# Tuning a minibinder against a Cache domain protein

The starting design is a 66-residue minibinder with three helices, aimed at a single Cache domain 2-containing protein from Paracoccaceae.

Target sequence: MRAPHLTAFIVATAATVSPVAAPATDATAGDFGTRAEAVTLAEALMDRIDREGLQAGIDAVFDRAGPYAATRLGVNLFAGPVLIADNREPEMVAAPFDRTPDMTGEPAWPRIVEALGKGTDAELTWYHYDTQAPYDYRCVVRGASSIDALVMICR

Starting binder: MRRAEIAARRFIFDAVRSFFRDGSDESAEELYERIADYLAERFGPEEQEYLAEFAEDMMDAFEALR

Predicted structure:
């Protein structure tokens, strides 16, 4: 009839595990913004490209007065596997992602294409924009059905 | 990737993008000649071939999405 020490053990164990275990809400947010924010910006950029062409999409990503300068999210535009706009790392423009590994050492492009086809996020490991430490980005991927342009927005 | 190759891809991208901007007066033939000259000065035949292919891929993308 003595379970008090078992109760105390259970309470301490439960308190330390449950609140800290990766809750589902962590999967929807990253250090740079939310998935919902990334979806909104990605769909707006694809709509811009579909209406006004590829040059307009590139200009929108680099417009210092526009929403892609205002967001902390990493905004990437691709023509085929080639990066053609990047709001956070513009020096990466012209990189062929079918030949460029992320920090895991594996090519990034197959994962991006898989995410597009499955309607899931792409997962890439790269330098954190603020700390420069390795960081696991989760990226919304969108593509137009009528063109070879692809938007990836990473949180 | 080699530093020279990264620079060449950036040069080609910038050249093609500029060709499709409003007010460009360069012909496609002049653009391809300028790219070919850049590549011939810096690379052997194998690199010239796949970098010229990259240039055509960029031209096709900008044309299709005009």
């Amino acid at each position: 009839m003595r379970a008090p020490h078992l109760t105390a053990f259970i309470v301490a164990t439960a308190a330390t595990v449950s609140p800290v275990a990766a809750p589902a809400t962590d999967a929807t947010a990253g250090d740079f913004g939310t998935r919902a924010e990334a979806v909104t910006l990605a769909e707006a950029l694809m709509d811009r490209i579909d209406r006004e062409g590829l040059q307009a999409g590139i200009d929108a990503v680099f417009d210092r007065a526009g929403p892609y300068a205002a967001t902390r999210l990493g905004v990437n535009l691709f023509a085929g596997p080639v990066l053609i706009a990047d709001n956070r790392e513009p020096e990466m423009v012209a990189a062929p992602f079918d030949r460029t590994p992320d920090m895991t050492g594996e090519p990034a492009w197959p994962r991006i294409v898989e995410a597009l086809g499955k309607g899931t996020d792409a997962e890439l490991t790269w330098y954190h924009y603020d700390t420069q430490a390795p960081y696991d980005y989760r990226c919304v991927v969108r593509g137009a059905s009528s063109i070879d342009a692809l938007v990836m927005i990473c949180r | 990737m080699r530093r020279a190759e990264i620079a060449a891809r950036r040069f080609i991208f910038d050249a093609v993008r500029s060709f499709f901007r409003d007010g460009s007066d360069e012909s496609a033939e002049e653009l391809y000649e300028r790219i070919a000259d850049y590549l011939a000065e810096r690379f052997g035949p194998e690199e010239q071939e796949y970098l010229a292919e990259f240039a055509e891929d960029m031209m096709d993308a900008f044309e299709a999405l005009r």

The binder's first helix runs along the target loop containing V93 and P96, while its R17 and R21 reach the target helix that carries Q55 and D59. Its third helix lays F54, M58, F62 and L65 against a hydrophobic surface formed by target L54, I58, V82 and I147.

All structures and binding effects here are computed, and none has been tested by experiment. Mutations always refer to the binder, and each variant is built on and compared with the best design so far.

## 1. F62L

F62, in the third helix, rests on target L54 and I58. With leucine there, the variant is far inferior by the score and has no reliable docked structure. Leucine is also hydrophobic, so the loss probably reflects the size and shape of the missing ring.

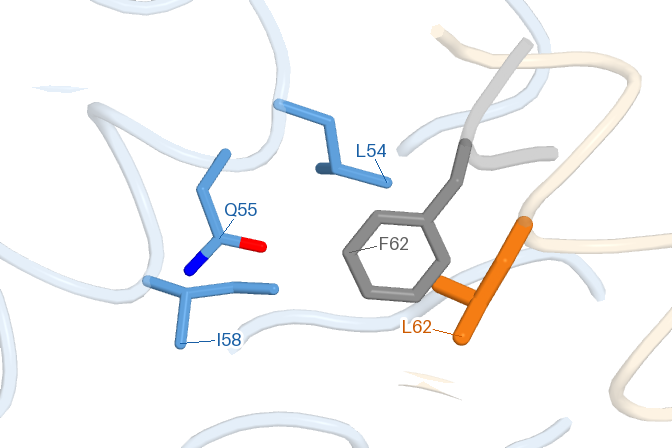
F62L beside target L54, Q55 and I58, with the old side chain gray, the new one orange and the target's residues blue. Only one of the repeated predictions is pictured each time, with dashes for its possible hydrogen bonds; only those that persist from model to model count as bonds in the text.

## 2. R21N + L65F

R21, in a loop, touches target Q55 and forms a salt bridge with D59. L65 contacts target L54 and I147 and shares a backbone hydrogen bond with L54.

The pair is computed to be strongly unfavorable, and its placement is uncertain. Neutral asparagine cannot form the salt bridge, which may matter, though the two mutations cannot be judged separately.

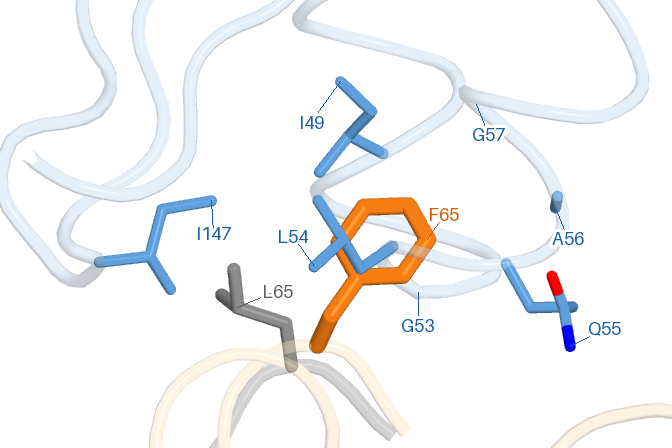
L65F overlaid on the earlier pose, near target L54 and I147.

## 3. R9M + F13K + M58A + L65M

In the first helix, R9 lies on target P96, close to the like-charged R99, and F13 covers target I84 and V93. In the third, M58 meets target V82 and L65 meets L54 and I147.

The result is inferior by a wide margin, with no dependable binding geometry. A lysine facing hydrophobic residues and the space left by alanine are both plausible causes.

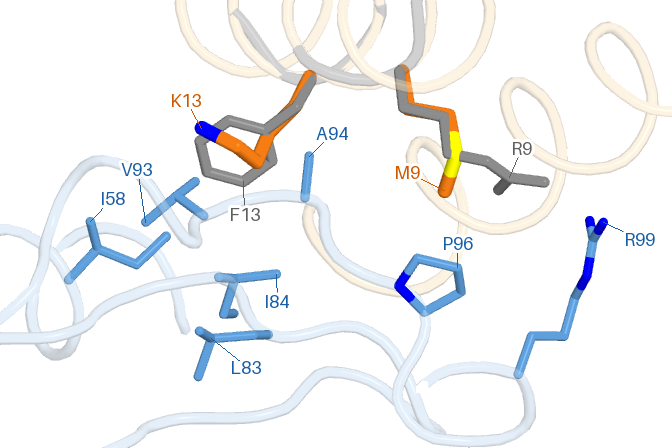
F13K and R9M on the earlier pose, with target I84, V93, P96 and R99.

## 4. R9Y + M58W + F62M + R66H

These mutations replace R9 at target P96, M58 at target V82, F62 at target L54 and I58, and the terminal R66, which only grazes target E52 and G53.

This set is also computed to be highly unfavorable and finds no convincing fit. It removes the F62 ring again, and tryptophan may crowd position 58, but neither effect is isolated.

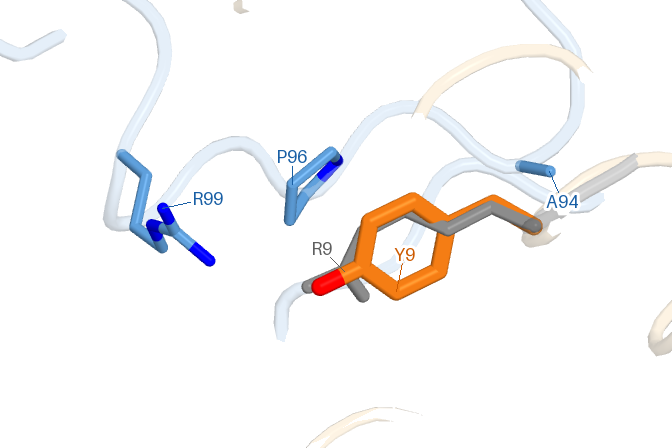
R9Y placed on the earlier pose, next to target A94, P96 and R99.

## 5. I6L + R10Q + Y50E + L65Y

I6 and Y50 have no lasting contact with the target. R10 lies against target V93 and hydrogen bonds to the backbone of P90, while L65 sits on target L54 and I147.

The variant is superior by the score and becomes the best design so far. L6 now reaches target A95, and Q10 hydrogen bonds to the backbone of target E91 and V93. Y65 keeps the leucine's contacts, and E50 stays off the interface. Elsewhere, R9 gains a hydrogen bond to the backbone of target A94, and F62 touches target Q55.

Glutamine's amide can both donate and accept hydrogen bonds, which suits an exposed loop backbone. A closer fit to that loop may explain the gain, although all four mutations share the credit.

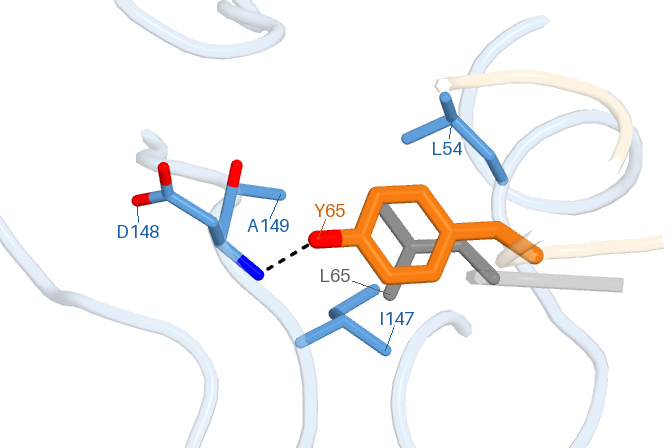
L65Y with target L54, I147, D148 and A149.

## 6. F13L + R21K + Y32R + G44S

F13 currently contacts target I58, I84 and V93, and R21 pairs with target D59. Neither Y32, in the second helix, nor G44, in a loop, makes steady contact.

By the score, the combination is much inferior, and it cannot be docked with confidence. Both interface mutations preserve their chemical character, so the contacts offer no clear explanation. The other two might disturb the binder's own fold.

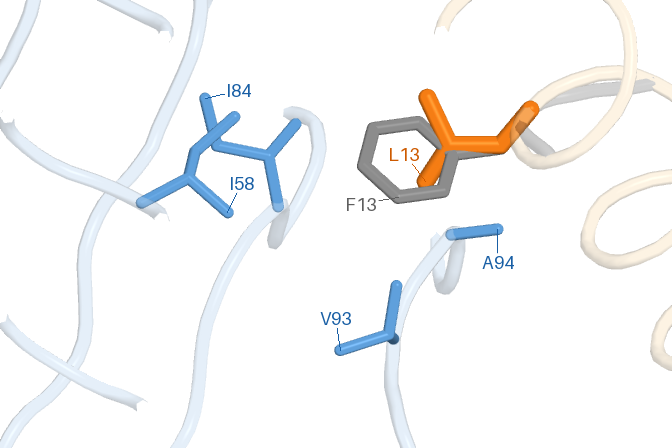
F13L superimposed on the earlier pose, among target I58, I84, V93 and A94.

## 7. Q10L + R17K

Q10 hydrogen bonds to the backbone of target E91 and V93. R17, further along the first helix, hydrogen bonds to target Q55, leans on I58 and forms a salt bridge with D59.

The change is computed to be very unfavorable, leaving the binder's position unresolved. Leucine's side chain cannot hydrogen bond, and lysine lacks arginine's broad array of donors. Either could be responsible.

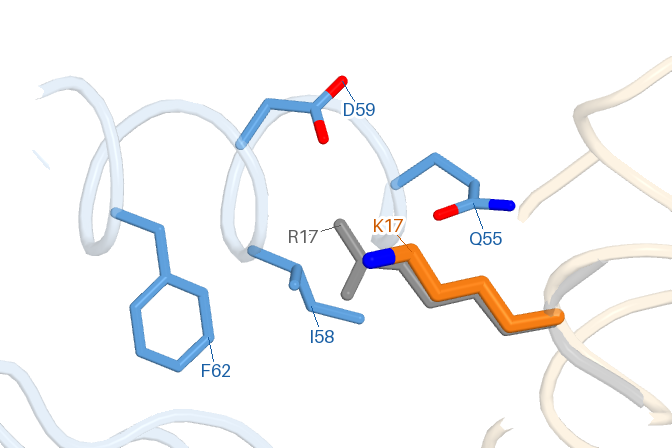
R17K on the earlier pose, facing target Q55, I58 and D59.

## 8. A64R

A64, near the end of the third helix, has no stable target contact. Arginine here is computed to be favorable and joins the best design so far. R64 forms a salt bridge with target D148, and the likely benefit is an added charge pair at the rim that displaces no existing contact.

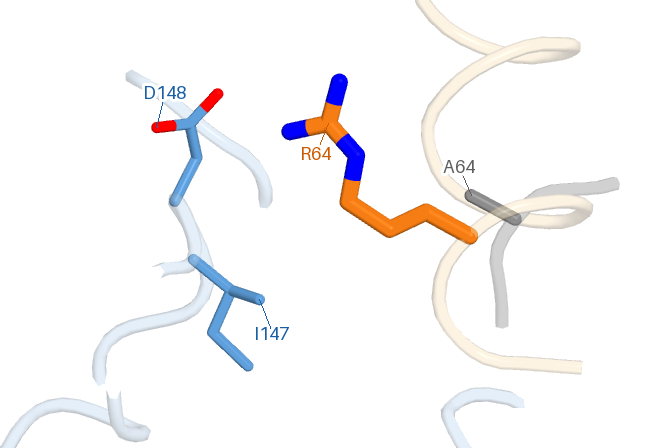
A64R beside target I147 and D148.

## 9. R9E + Y65A

R9 hydrogen bonds to the backbone of target A94 and lies on P96, near R99. Y65 now contacts target L54, I147 and A149, with hydrogen bonds to the backbone of L54, D148 and A149.

This variant proves far inferior by the score and yields no trustworthy complex. Glutamate could in principle attract target R99, but it cannot replace arginine as a donor, and alanine removes most of position 65's contact surface.

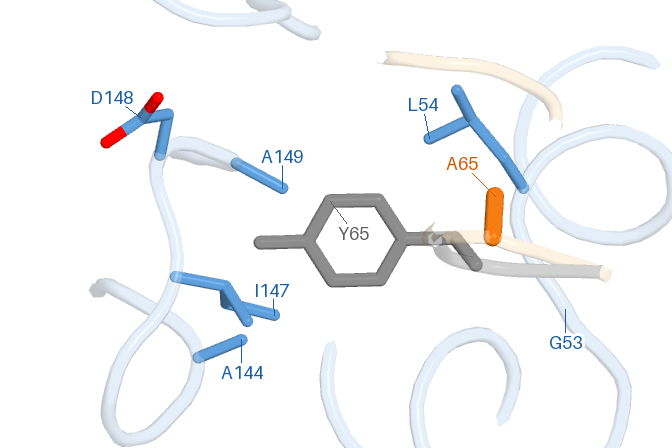
Y65A overlaid on the earlier pose, with target L54, I147, D148 and A149.

## 10. E5K + R9Q + R21L + A61V

E5 and R21 form salt bridges with target R99 and D59, respectively. R9 holds the target loop at A94 and P96, and A61 only brushes target L54 and A79.

Together the mutations are computed to be strongly unfavorable, with no secure placement. Giving up two salt bridges while putting a lysine near target R99 is a likely cause.

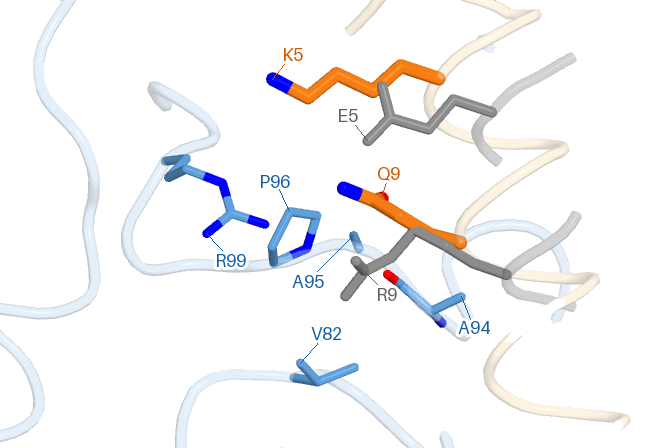
R9Q and E5K near target A94, P96 and R99.

## 11. M58L + F62L

M58 rests on target V82, and F62 on target L54, Q55 and I58. With two leucines, the design is greatly inferior by the score.

L58 loses target V82 and just skims I84, while L62 keeps only L54. R9 and F54 gain packing against target A94, but F13 loses target I58 and R21 loses target Q55. As in variant 1, leucine appears too small to cover the surface beneath F62.

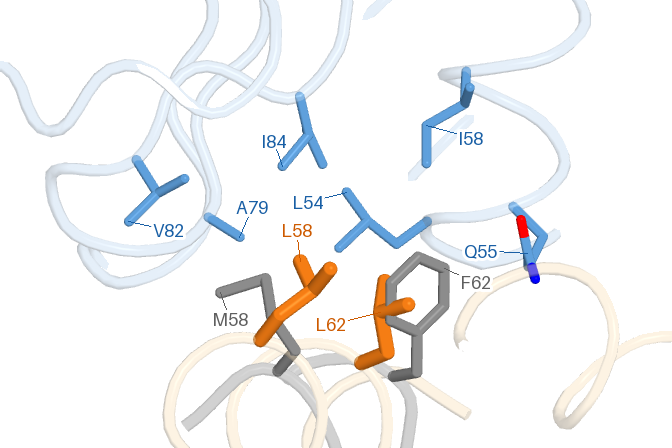
F62L and M58L against target L54, Q55, I58, V82 and I84.

## 12. E5Q + R9K + R17K + R21K

E5 pairs with target R99, R9 engages target A94 and P96, and both R17 and R21 contact target Q55 and D59.

The computed effect is highly unfavorable, and no reliable arrangement emerges. The lysines retain all three positive charges, so arginine's shape may matter at one or more of these sites. Losing the E5 salt bridge could also contribute.

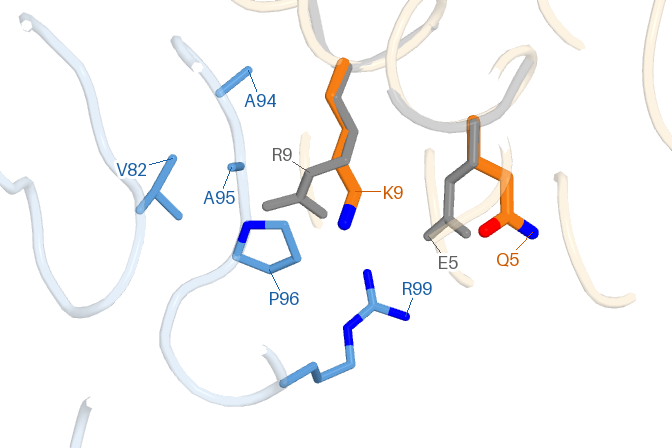
R9K and E5Q on the earlier pose, beside target A94, P96 and R99.

## 13. Q10D

Q10 supplies the hydrogen bonds to the backbone of target E91 and V93. Aspartate alone makes the design far inferior by the score, with its docking left uncertain. The shorter side chain cannot donate to a backbone carbonyl and brings negative charge near target E91, either of which could account for the loss.

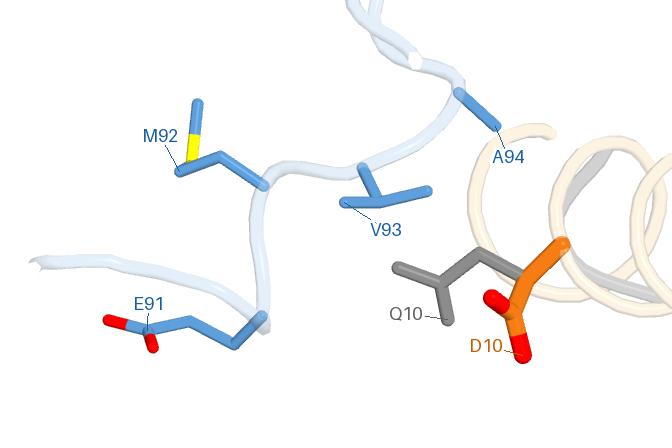
Q10D set on the earlier pose, along target E91, M92, V93 and A94.

## 14. E5Q + L6I + A61V + Y65L

E5 pairs with target R99, L6 touches target A95, and A61 lightly meets target L54 and A79. Y65 spans target L54 and the I147 to A149 stretch.

The set is computed to be very unfavorable and gives no credible bound structure. It removes a salt bridge and reverses two mutations from variant 5, so several losses may be adding up.

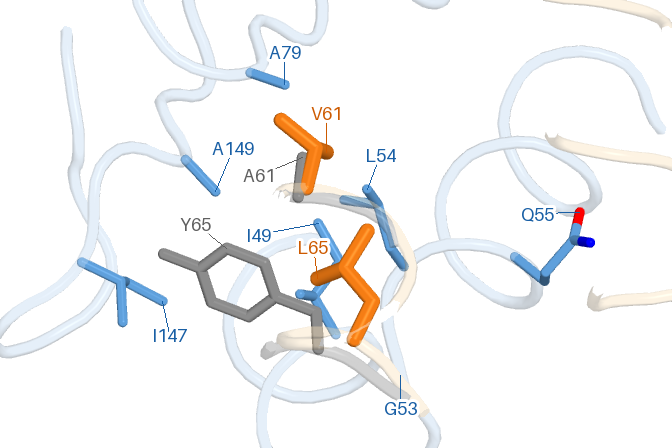
Y65L and A61V on the earlier pose, near target L54, A79, I147 and A149.

## 15. M1F + R17Q

M1 lies on target P96, and R17 engages target Q55, I58 and D59. The variant comes out inferior by the score.

F1 keeps the proline contact. Q17 still hydrogen bonds to target Q55 but loses I58 and the D59 salt bridge. Elsewhere, Y65 gains target I49 and F13 loses target I58. The missing charge and reach at position 17 are the likeliest explanation.

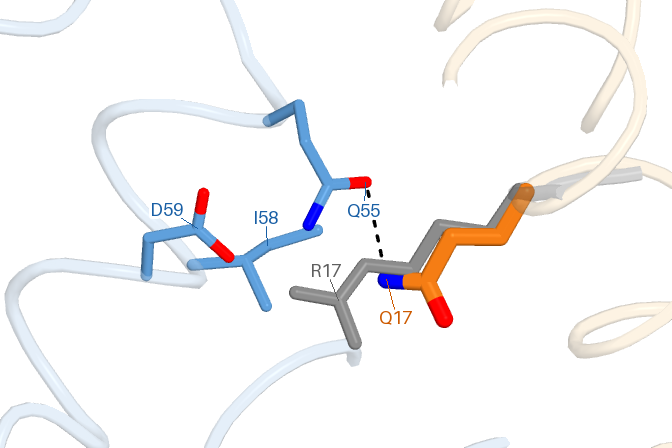
R17Q with target Q55, I58 and D59.

## 16. F13L + A61F

F13 covers target I58, I84 and V93, whereas A61 hardly reaches target L54 and A79. The pair is computed to be favorable, and both mutations enter the best design so far.

F61 fits against target L54, A79 and D148, and L13 contacts target I84 and A94. L6 also gains target A94. In exchange, R17 and R21 no longer pack against target Q55, and Y65 loses its backbone hydrogen bond to target L54.

The new ring plausibly fills space that alanine left empty, though its effect is not isolated. F13L also appeared in variant 6, so its value may depend on the accompanying mutations.

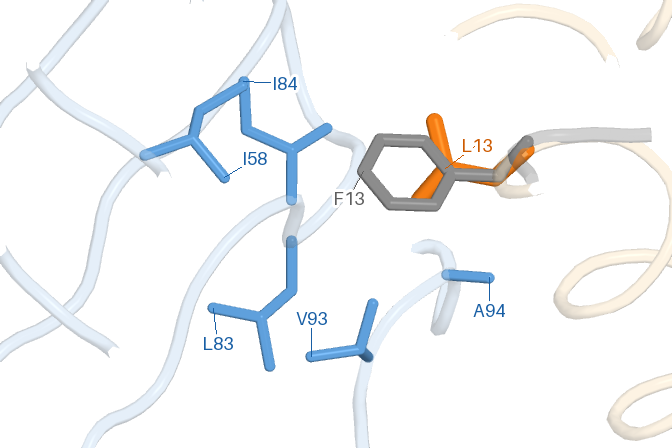
F13L among target I58, I84, V93 and A94.

## 17. E5W + L13V

E5 forms the salt bridge with target R99, and L13 touches target I84 and A94. This pair is computed to be unfavorable.

W5 lies against target P96 and R99, whose salt bridge passes to binder E50. V13 keeps target A94 but falls short of I84. Other contacts shift both ways: F61 gains target A149, for example, while Y65 loses target I147. Valine's short reach and the removal of E5's charge may both contribute.

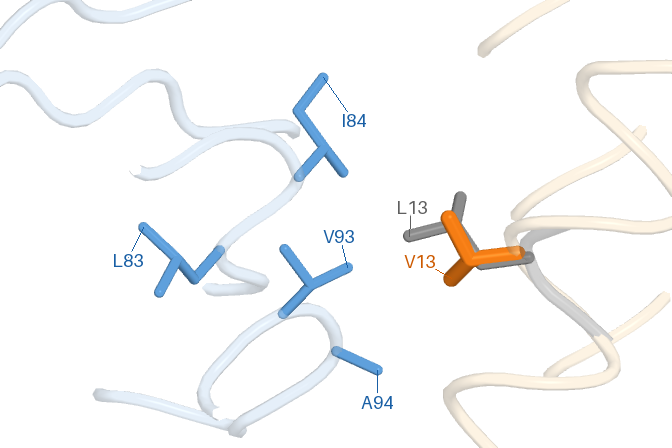
L13V beside target I84, V93 and A94.

## 18. Q10R + F11Y + F61L + Y65L

Q10 bonds to the backbone of target E91 and V93, and F11 has no persistent contact. F61 sits on target L54, A79 and D148, and Y65 on target L54, S146 and I147.

By the score, the variant is inferior. R10 lies along the target loop and keeps the hydrogen bond to E91 but not to V93, while Y11 stays off the interface. L61 loses target L54, and L65 trades target S146 and I147 for D148 and A149, regaining the backbone bond to L54. F62 loses target Q55. Smaller side chains in the third helix and one fewer loop hydrogen bond could explain the decline.

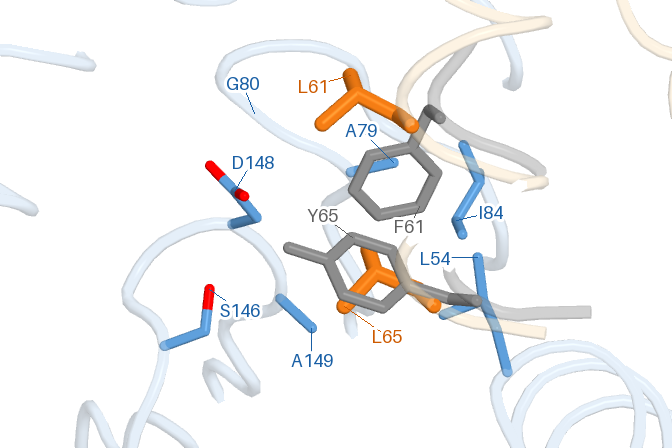
Y65L and F61L with target L54, A79, S146, D148 and A149.

## 19. R21K

R21 forms a salt bridge with target D59. With lysine, the design is essentially level by the score, so arginine stays. K21 preserves the bridge and touches target Q55, while Y65 gains target D148. Positive charge seems sufficient here, which suggests that other mutations drove the losses in variants 6 and 12.

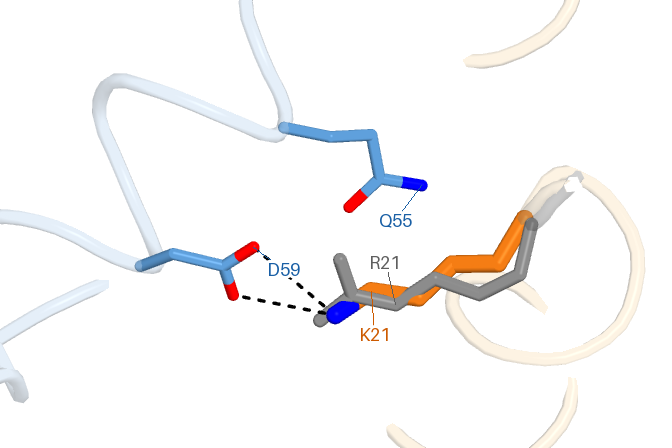
R21K next to target Q55 and D59.

## The final design

The best design overall is variant 16, carrying I6L + R10Q + F13L + Y50E + A61F + A64R + L65Y.

Final binder: MRRAELAARQFILDAVRSFFRDGSDESAEELYERIADYLAERFGPEEQEELAEFAEDMMDFFERYR

It is far superior to the start by the score, and its interface is predicted with confidence. The salt bridge that R64 first made with target D148 is not among its steady contacts.

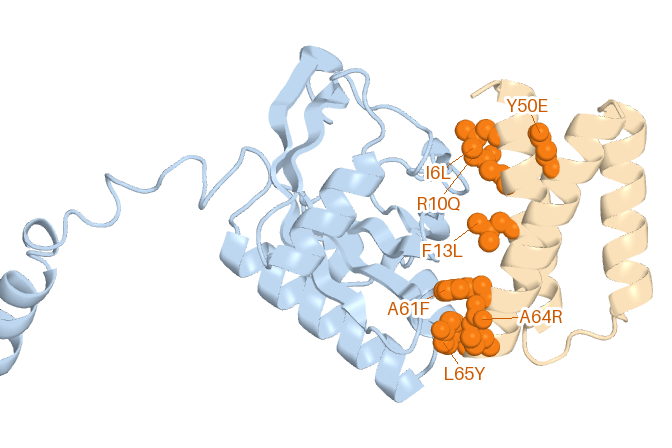
The whole final complex, with the target pale blue, the binder pale orange and the side chains that differ from the start as orange spheres.

## What this target wants

The predictions favor broad hydrophobic coverage around target L54, supplied by binder F61, F62 and Y65, with F54 and M58 resting on target V82. The evidence for a large ring is clearest at position 62. Position 13 appears to need a hydrophobic side chain long enough to reach target I84, such as leucine or phenylalanine.

Along the target loop from E91 to P96, the models favor backbone hydrogen bonds from binder Q10 and R9, with L6 packed alongside. Around the edges they favor complementary charges: binder E5 for target R99, and binder R17 plus arginine or lysine at 21 for target D59. Arginine at 64 helped when introduced near target D148.

The predictions argue most directly against aspartate at 10 and leucine at 62. Combinations that replace R9 or R17, remove the charge pairs or shrink the third helix's contact residues also fare poorly, although individual blame there is less certain.